The starting design is a 75-residue minibinder that lies against a mostly helical stretch of human Spartin.

Target sequence: GSSGSSGEPAEIKIIREAYKKAFLFVNKGLNTDELGQKEEAKNYYKQGIGHLLRGISISSKESEHTGPGWESARQMQQKMKETLQNVRTRLEILEKGLATSLQNDLQEVPSGPSSG

Starting design: KKKKKKKKKKRKEKLRKLYEEIPRLLIRIRRERARGPPAGAGITDRRLIRLYKAYFRVMWEEDFIEELLEEDAAQ

Predicted complex (target, then binder):
């Protein structure tokens, strides 16, 4: 068998690989987006989102997964969650622009002119 | 050691400023689209892209961003 080959759980490897691939595709998406290649950017963003979701979906609960390896994995997952939120927002802007921005409506911003 | 500590503090402050600016640009983009024709690639749009690039670079720089970029170039 392959037991004891690395000493690192397979789940942590999956999270790390998803973290690496997500960054690569997100970076490619941002670069092509900046160059005006919007369809290429959407494709890269979608691939990045897929890897972000894959990495985030791995269970890393502290009650079941302890040690510095798992703490590092959870930190990667937190960064992936933040990245996912931003990439989804950018993708929605590219595809239509208005989708979920209405729901996370930042209209809590004071309007100001009304006294009341 | 001092250089590393100063760099970490400066990076954390930069992340905070970038994090605060992203929602402001999103609100502006939404307002621009609601008011006029859907231009799509306006100045605010480009600013958002560059802000995301800066934000992600700063967020991931400490981990292994150089290693990831090396692997991408090897493709």
């Amino acid at each position: 068998g392959s037991s004891g080959s690395s000493g690192e759980p397979a789940e942590i490897k999956i999270i790390r690989e998803a973290y690496k691939k997500a960054f690569l595709f997100v970076n490619k998406g941002l670069n092509t987006d900046e160059l005006g290649q919007k369809e290429e950017a959407k494709n890269y963003y979608k691939q990045g989102i897929g890897h972000l979701l894959r990495g985030i979906s791995i269970s890393s609960k502290e009650s079941e997964h302890t040690g510095p390896g798992w703490e590092s994995a959870r930190q990667m997952q937190q960064k992936m969650k933040e990245t996912l939120q931003n990439v989804r927002t950018r993708l929605e802007i590219l595809e239509k622009g208005l989708a979920t921005s209405l729901q996370n409506d930042l209209q809590e911003v004071p309007s100001g002119p009304s006294s009341g | 050691k001092k250089k590393k500590k100063k760099k970490k503090k400066k990076r954390k402050e930069k992340l905070r400023k970038l994090y605060e600016e992203i929602p402001r640009l999103l609100i502006r983009i939404r307002r621009e689209r609601a008011r006029g024709p859907p231009a799509g690639a306006g100045i605010t749009d480009r600013r958002l892209i560059r802000l995301y690039k800066a934000y992600f670079r700063v967020m991931w720089e400490e981990d292994f961003i150089e290693e990831l970029l090396e692997e991408d170039a090897a493709q």

The binder's second helix makes most of the contacts. Its F56 and W60 cover a nonpolar strip that includes target F23, V26 and L30, while its charged residues meet target E34, K79 and R90. The first helix reaches target T89, I93 and L98.

All structures and effects here come from prediction, not experiment. Each round mutates the binder's parent sequence, the best design so far, and is compared with it.

## Round 1: Y55N, L68A

Binder Y55 hydrogen-bonds to target E82, and L68 rests on target K20 and F23. Together, Y55N and L68A have no appreciable effect on predicted binding. Both shorter side chains lose contact, but the binder shifts and its first helix meets target N86 and E92, perhaps compensating. The parent stays.

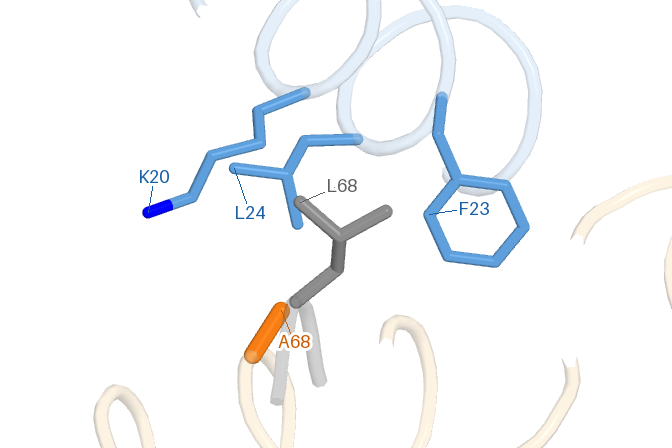
L68A beside target K20, F23 and L24, with the old side chain gray, the new one orange and target residues blue. Throughout, dashed lines are the polar contacts of just the one model drawn; the discussion ignores those that don't recur across predictions.

## Round 2: R33V, K53L, Q75G

Binder R33 hydrogen-bonds to the backbone of target I93 and touches L98. Binder K53 lies across target L30, bonding to N31 and pairing with E34, while binder Q75 is free. It seems from the model that these mutations are unfavorable to binding. The variant cannot be placed reliably, possibly because valine and leucine cannot make those polar bonds. The parent stays.

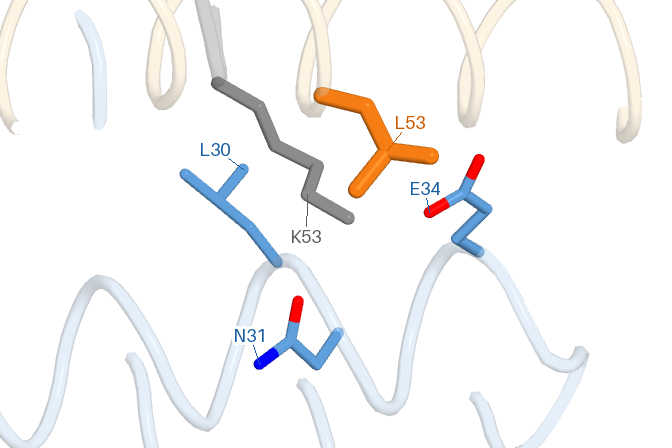
K53L laid onto the earlier design's pose, with target L30, N31 and E34.

## Round 3: P23A, R30I, D45Q

Binder P23 and R30 have no lasting contacts, and D45 pairs with target K38 and R90 but sits near acidic D33. The prediction for this variant is binding on par with the parent. Binder A23 stays free, I30 grazes target I93, and Q45 hydrogen-bonds to target R90. Relief of repulsion may offset the lost salt bridges. Nothing is carried forward.

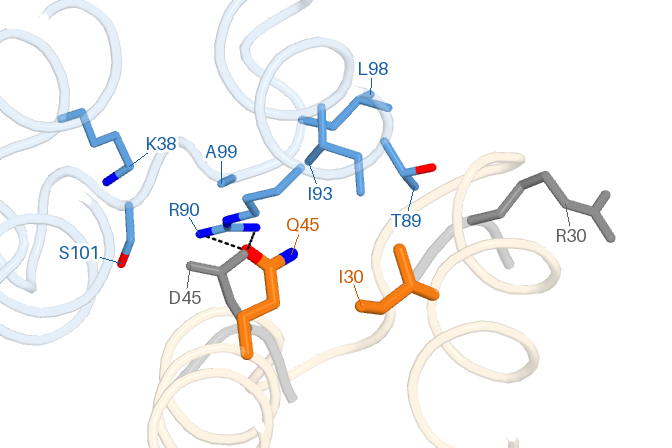
D45Q and R30I near target K38, T89, R90 and I93.

## Round 4: W60E, F64D, L69Q

Binder W60 covers target Y19, A22 and F23, F64 lies against target Y19 and K20, and L69 brushes target F23. One would expect this variant to bind more weakly than the parent. No dependable pose emerges. Acids are costly to bury against aromatic rings, which is the likely problem, and the parent stays.

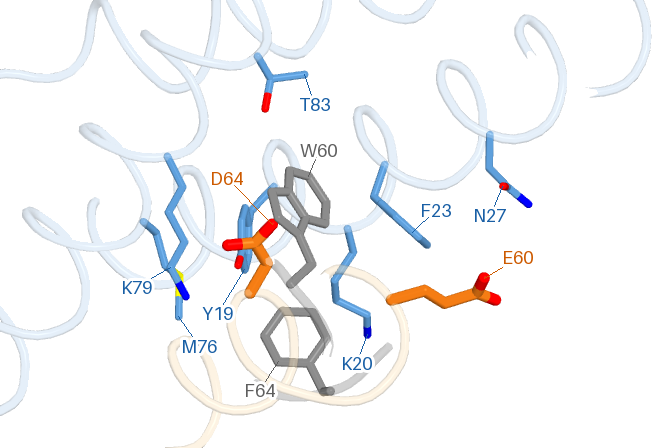
W60E and F64D laid onto the earlier design's pose, with target Y19, K20 and F23.

## Round 5: Y19R, D63Q, E70R

Binder Y19 and E70 make no lasting contacts, while D63 hydrogen-bonds to target Y19 and pairs with K79. These mutations improve predicted binding. In a shifted pose, binder Q63 lies against target Y19 and M76 and hydrogen-bonds to S72 and K79. Binder R70 skims target S72, and R19 stays free. An amide both donates and accepts hydrogen bonds, which may suit this mixed site. All three mutations are kept.

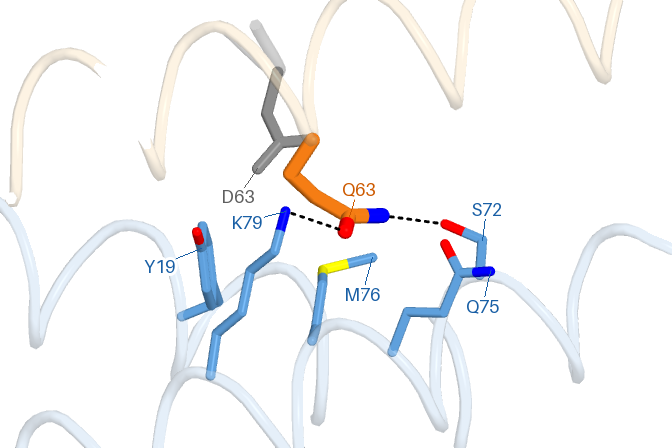
D63Q among target Y19, S72, M76 and K79.

## Round 6: I43R, E62Q

Binder I43 touches target N86 and R90, and E62 forms a salt bridge with target K79. In the model, I43R with E62Q seems inconsequential for binding. Binder R43 loses contact, while Q62 stays against target K79. Binder E66 now pairs with that lysine and D45 with target R90, plausibly balancing the losses. The parent stays.

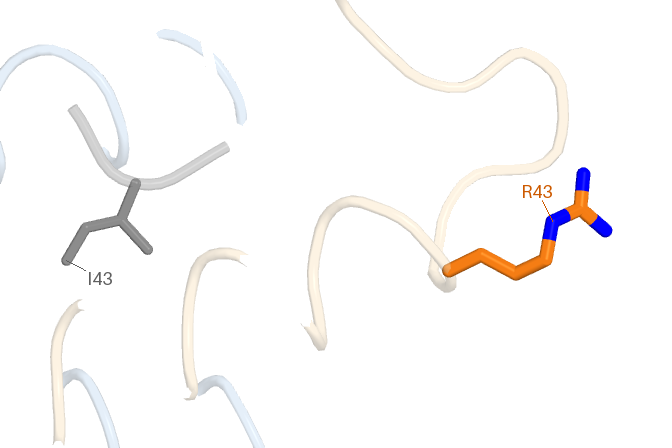
I43R with the old binder laid onto the new pose, and no target residue close enough to draw.

## Round 7: R57M, E62D, R70Y

Binder R57 is free, E62 pairs with target K79, and R70 skims target S72. The computed outcome is a binder likely looser than the parent. Binder M57 gains target F23, but D62 only grazes target K79 and Y70 only grazes target E8. Aspartate may be too short here, and the shifted pose also brings binder D45 near target D33. The mutations are dropped.

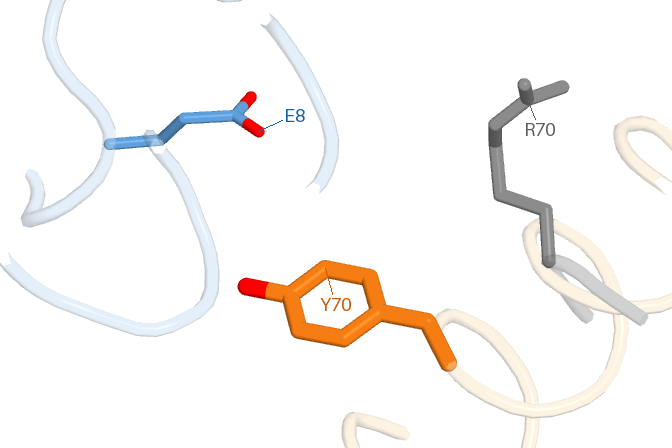
R70Y near target E8, with the old binder laid onto the new pose.

## Round 8: R50N, M59V

Binder R50 lies against target E34, and M59 against target K79. One would expect the R50N, M59V variant to bind the target more weakly. Binder N50 hardly reaches target E34, while V59 still touches K79. Losing a positive charge beside an acid may contribute, as may valine's poor fit in helices. The parent stays.

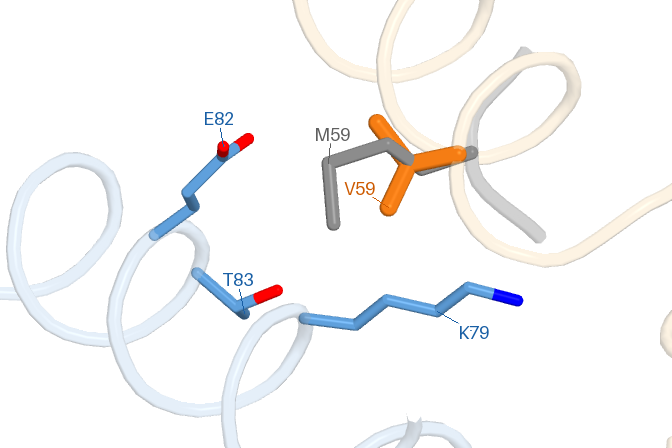
M59V beside target K79, E82 and T83.

## Round 9: P23S, I29L

Binder P23 and I29, both in the first helix, have no lasting target contacts. P23S with I29L improves predicted binding. Neither new residue touches the target, but binder R30 now hydrogen-bonds to target N86, and D45 and I49 engage target R90. The effect appears indirect: serine and leucine suit a helix better than proline and isoleucine, and may help position their neighbors. Both join the parent sequence.

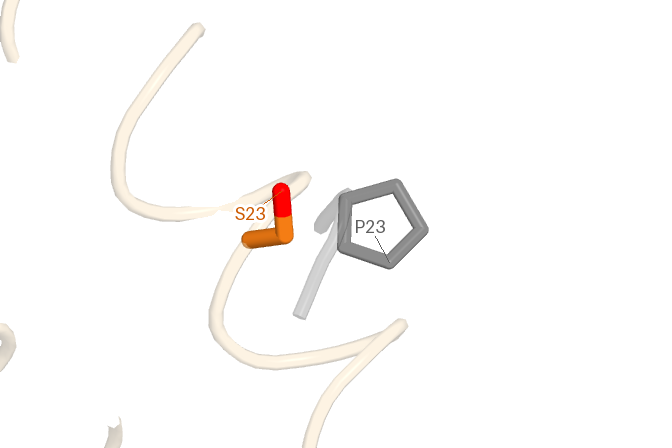
P23S with the old binder laid onto the new pose, and no target residue close enough to draw.

## Round 10: R30Q, R33E, E67R

Binder R30 bonds to target N86, R33 sits near the like-charged target R90, and E67 hydrogen-bonds to target S72 and touches M76. It seems that this set is strongly unfavorable to predicted binding. Binder Q30 meets target T89, R90 and I93, E33 grazes target R90 and I93, and R67 loses contact. Binder Q63 also loses its bond to target S72, so the cost may lie around that serine. The parent stays.

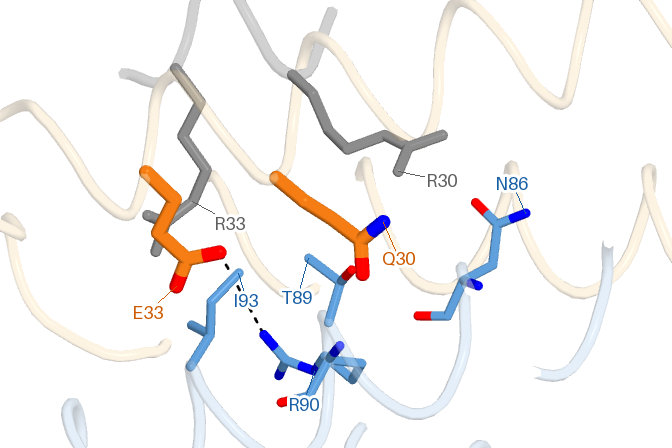
R30Q and R33E facing target N86, T89, R90 and I93.

## Round 11: D45E, I49T, E67R

Binder D45 pairs with target R90, I49 nestles among target L30, D33, E34 and R90, and E67 bonds to target S72. The prediction is a binder much looser than the parent. Binder E45 pairs with target K38 and R90, but the smaller T49 retains only target L30 and E34, and R67 again makes no contact. E67R recurs in a large loss, which makes it suspect, though it is not tested alone. Nothing is kept.

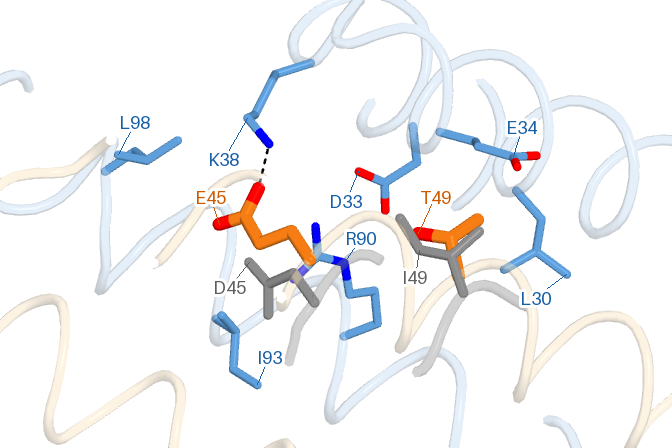
I49T and D45E near target L30, D33, E34, K38 and R90.

## Round 12: Y55D, F56M

Binder Y55 hydrogen-bonds to target E82, and F56 covers target F23, V26, N27 and T83. One would expect this variant to bind far more weakly. Binder D55 loses contact, and M56 keeps only target F23 and V26. Because round 1 tolerates asparagine at 55, the lost hydrogen bond alone is an unlikely cause. An acid near target E82, or methionine's flexibility, may matter more. The parent stays.

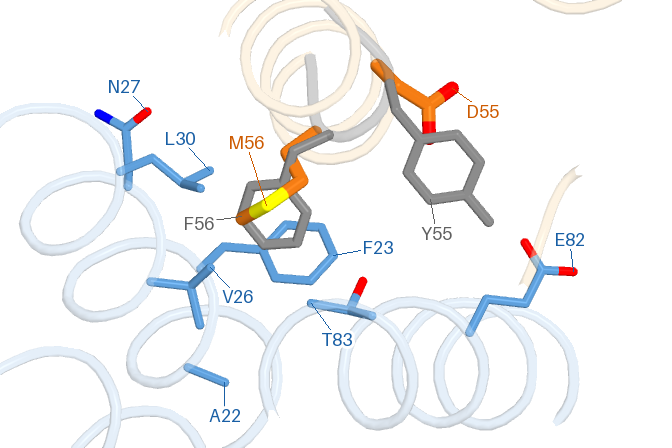
F56M and Y55D facing target F23, V26, N27, E82 and T83.

## Round 13: K53R, E66M

Binder K53 engages target L30, N31 and E34, and E66 rests on target Q75. K53R with E66M weakens predicted binding. Binder R53 preserves the lysine's contacts and adds a bond to the backbone of target L30, while M66 loses contact. The binder shifts and gives up hydrogen bonds to target N86 and S72, which may outweigh the local gain. Both mutations are dropped.

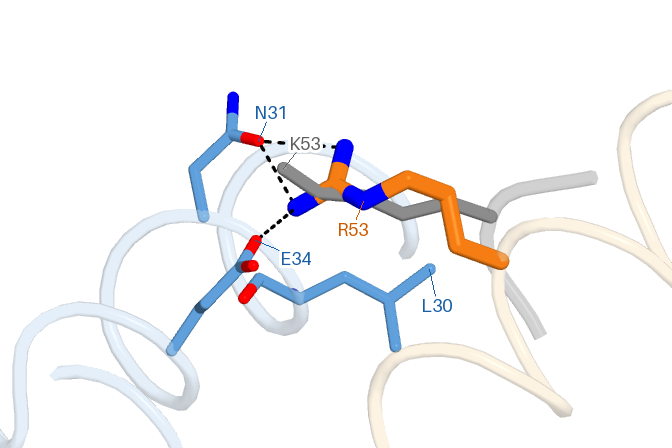
K53R against target L30, N31 and E34.

## Round 14: D45A, R50E

Binder D45 forms a salt bridge with target R90, and R50 with target E34. In the model, this pair seems highly unfavorable to binding. Binder A45 scarcely reaches target R90, and E50 puts a negative charge beside target E34. Losing both salt bridges while adding repulsion is the probable cause. The parent stays.

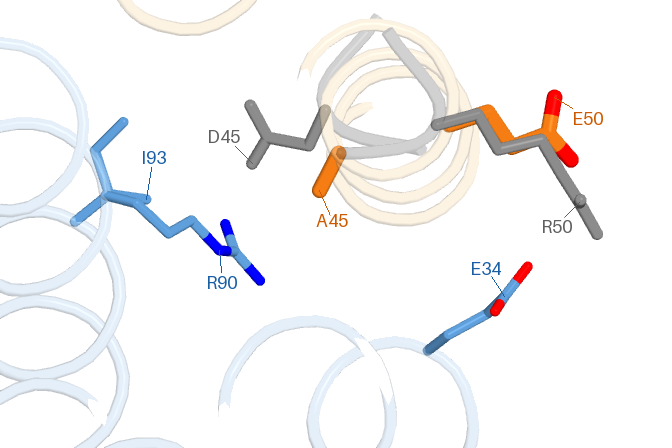
D45A and R50E near target E34, R90 and I93.

## Round 15: R30N, D45Y

Binder R30 hydrogen-bonds to target N86, and D45 pairs with target R90. The computed outcome is much looser binding than the parent's. Binder N30 makes no contact, and Y45 lies against target I93 and L94 in a shifted pose. That nonpolar contact apparently cannot replace the lost polar bonds. Neither mutation is kept.

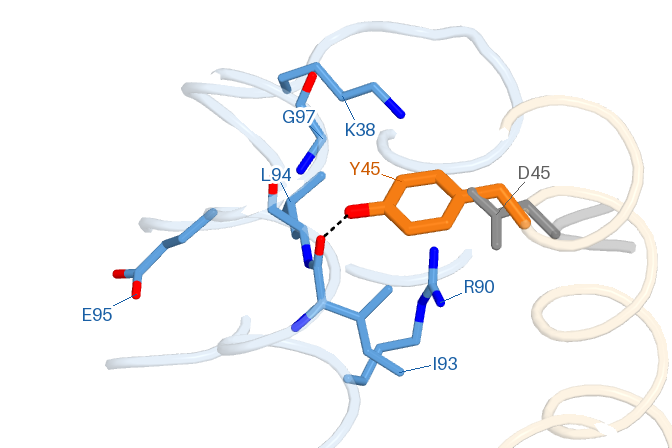
D45Y near target R90, I93 and L94.

## Round 16: Y52Q, F56L, E67D

Binder Y52 touches target L30 and N86, F56 covers target F23, V26, N27 and T83, and E67 meets target S72 and M76. One would expect this variant to bind more tightly. Binder Q52 keeps target L30, L56 keeps F23 and V26, and D67 keeps the bond to S72. Elsewhere, binder E66 pairs with target K79 and R70 bonds to target Q75. These new bonds may explain the gain, since the mutated residues themselves touch less. All three are carried forward.

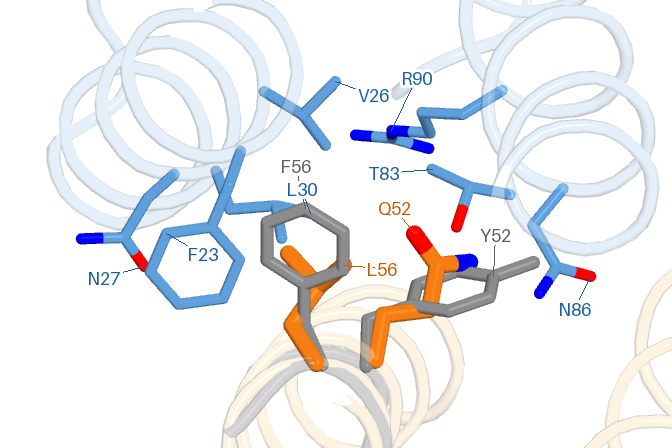
F56L and Y52Q facing target F23, V26, L30 and N86.

## Round 17: M59L, E62Q

Binder M59 rests on target K79, which binder E62 only brushes. M59L with E62Q improves predicted binding. Binder L59 reaches target F23 as well as K79, and Q62 settles against that lysine. Binder L56 gains target T83, and Q63 bonds to target S72 again. Leucine may fill the space beside the aromatic ring better, although its effect is not isolated. Both enter the parent sequence.

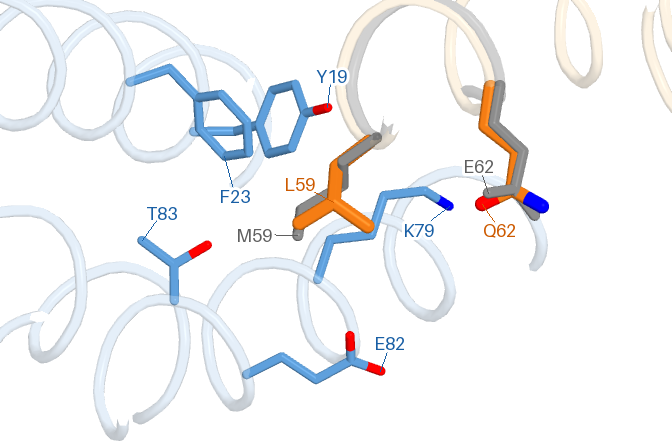
M59L and E62Q near target F23, K79, E82 and T83.

## Round 18: R33A, E66R

Binder R33 touches target I93 and bonds to the backbone of L98, despite lying near R90. Binder E66 pairs with target K79. It seems that these mutations are strongly unfavorable to predicted binding. Binder A33 loses contact, and R66 faces target K79 with a like charge, so both ends of the interface probably suffer. The parent stays.

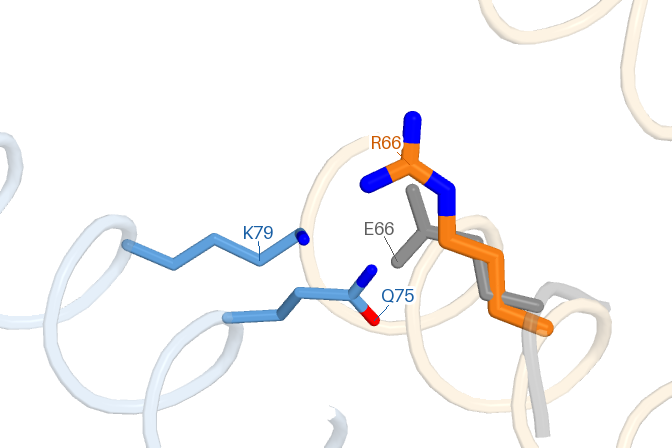
E66R beside target Q75 and K79.

## What the predictions favor

The best design comes from round 17 and is predicted to bind far better than the start, with a confidently modelled interface. It carries Y19R, P23S, I29L, Y52Q, F56L, M59L, E62Q, D63Q, E67D and E70R.

Final design: KKKKKKKKKKRKEKLRKLREEISRLLIRLRRERARGPPAGAGITDRRLIRLQKAYLRVLWEQQFIEDLLREDAAQ

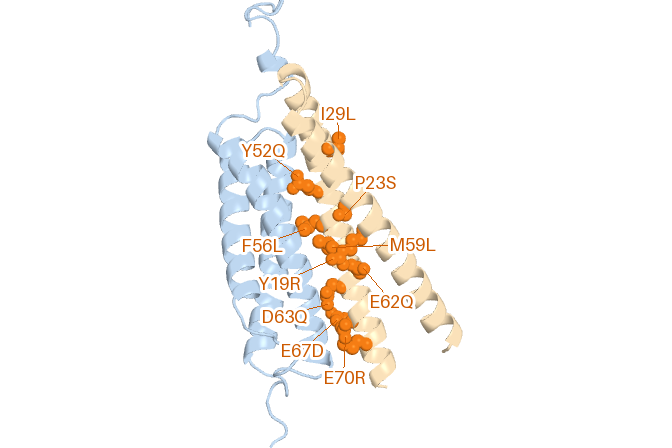
The final complex, with the target pale blue, the binder pale orange and side chains that differ from the start as orange spheres.

Because mutations come in groups, single-position preferences remain inferences. The predictions favor a nonpolar center, with binder L56, L59 and W60 around target F23 and binder I49 against target L30. Aromatic rings are not required at binder 52 or 56.

Around that center, they favor complementary polar groups. Binder R50 and K53 pair with target E34, D45 with target R90, and E66 with target K79. Binder Q63 and D67 bond to target S72, and Y55 to target E82. In the first helix, long arginines at 30 and 33 reach target N86 and L98, and a proline-free sequence may help place them.

The changes to avoid are those that accompany predicted losses: acids at binder 50, 55, 60 or 64, arginine at 66 or 67, replacement of R33, and a residue at 45 that cannot bond to target R90.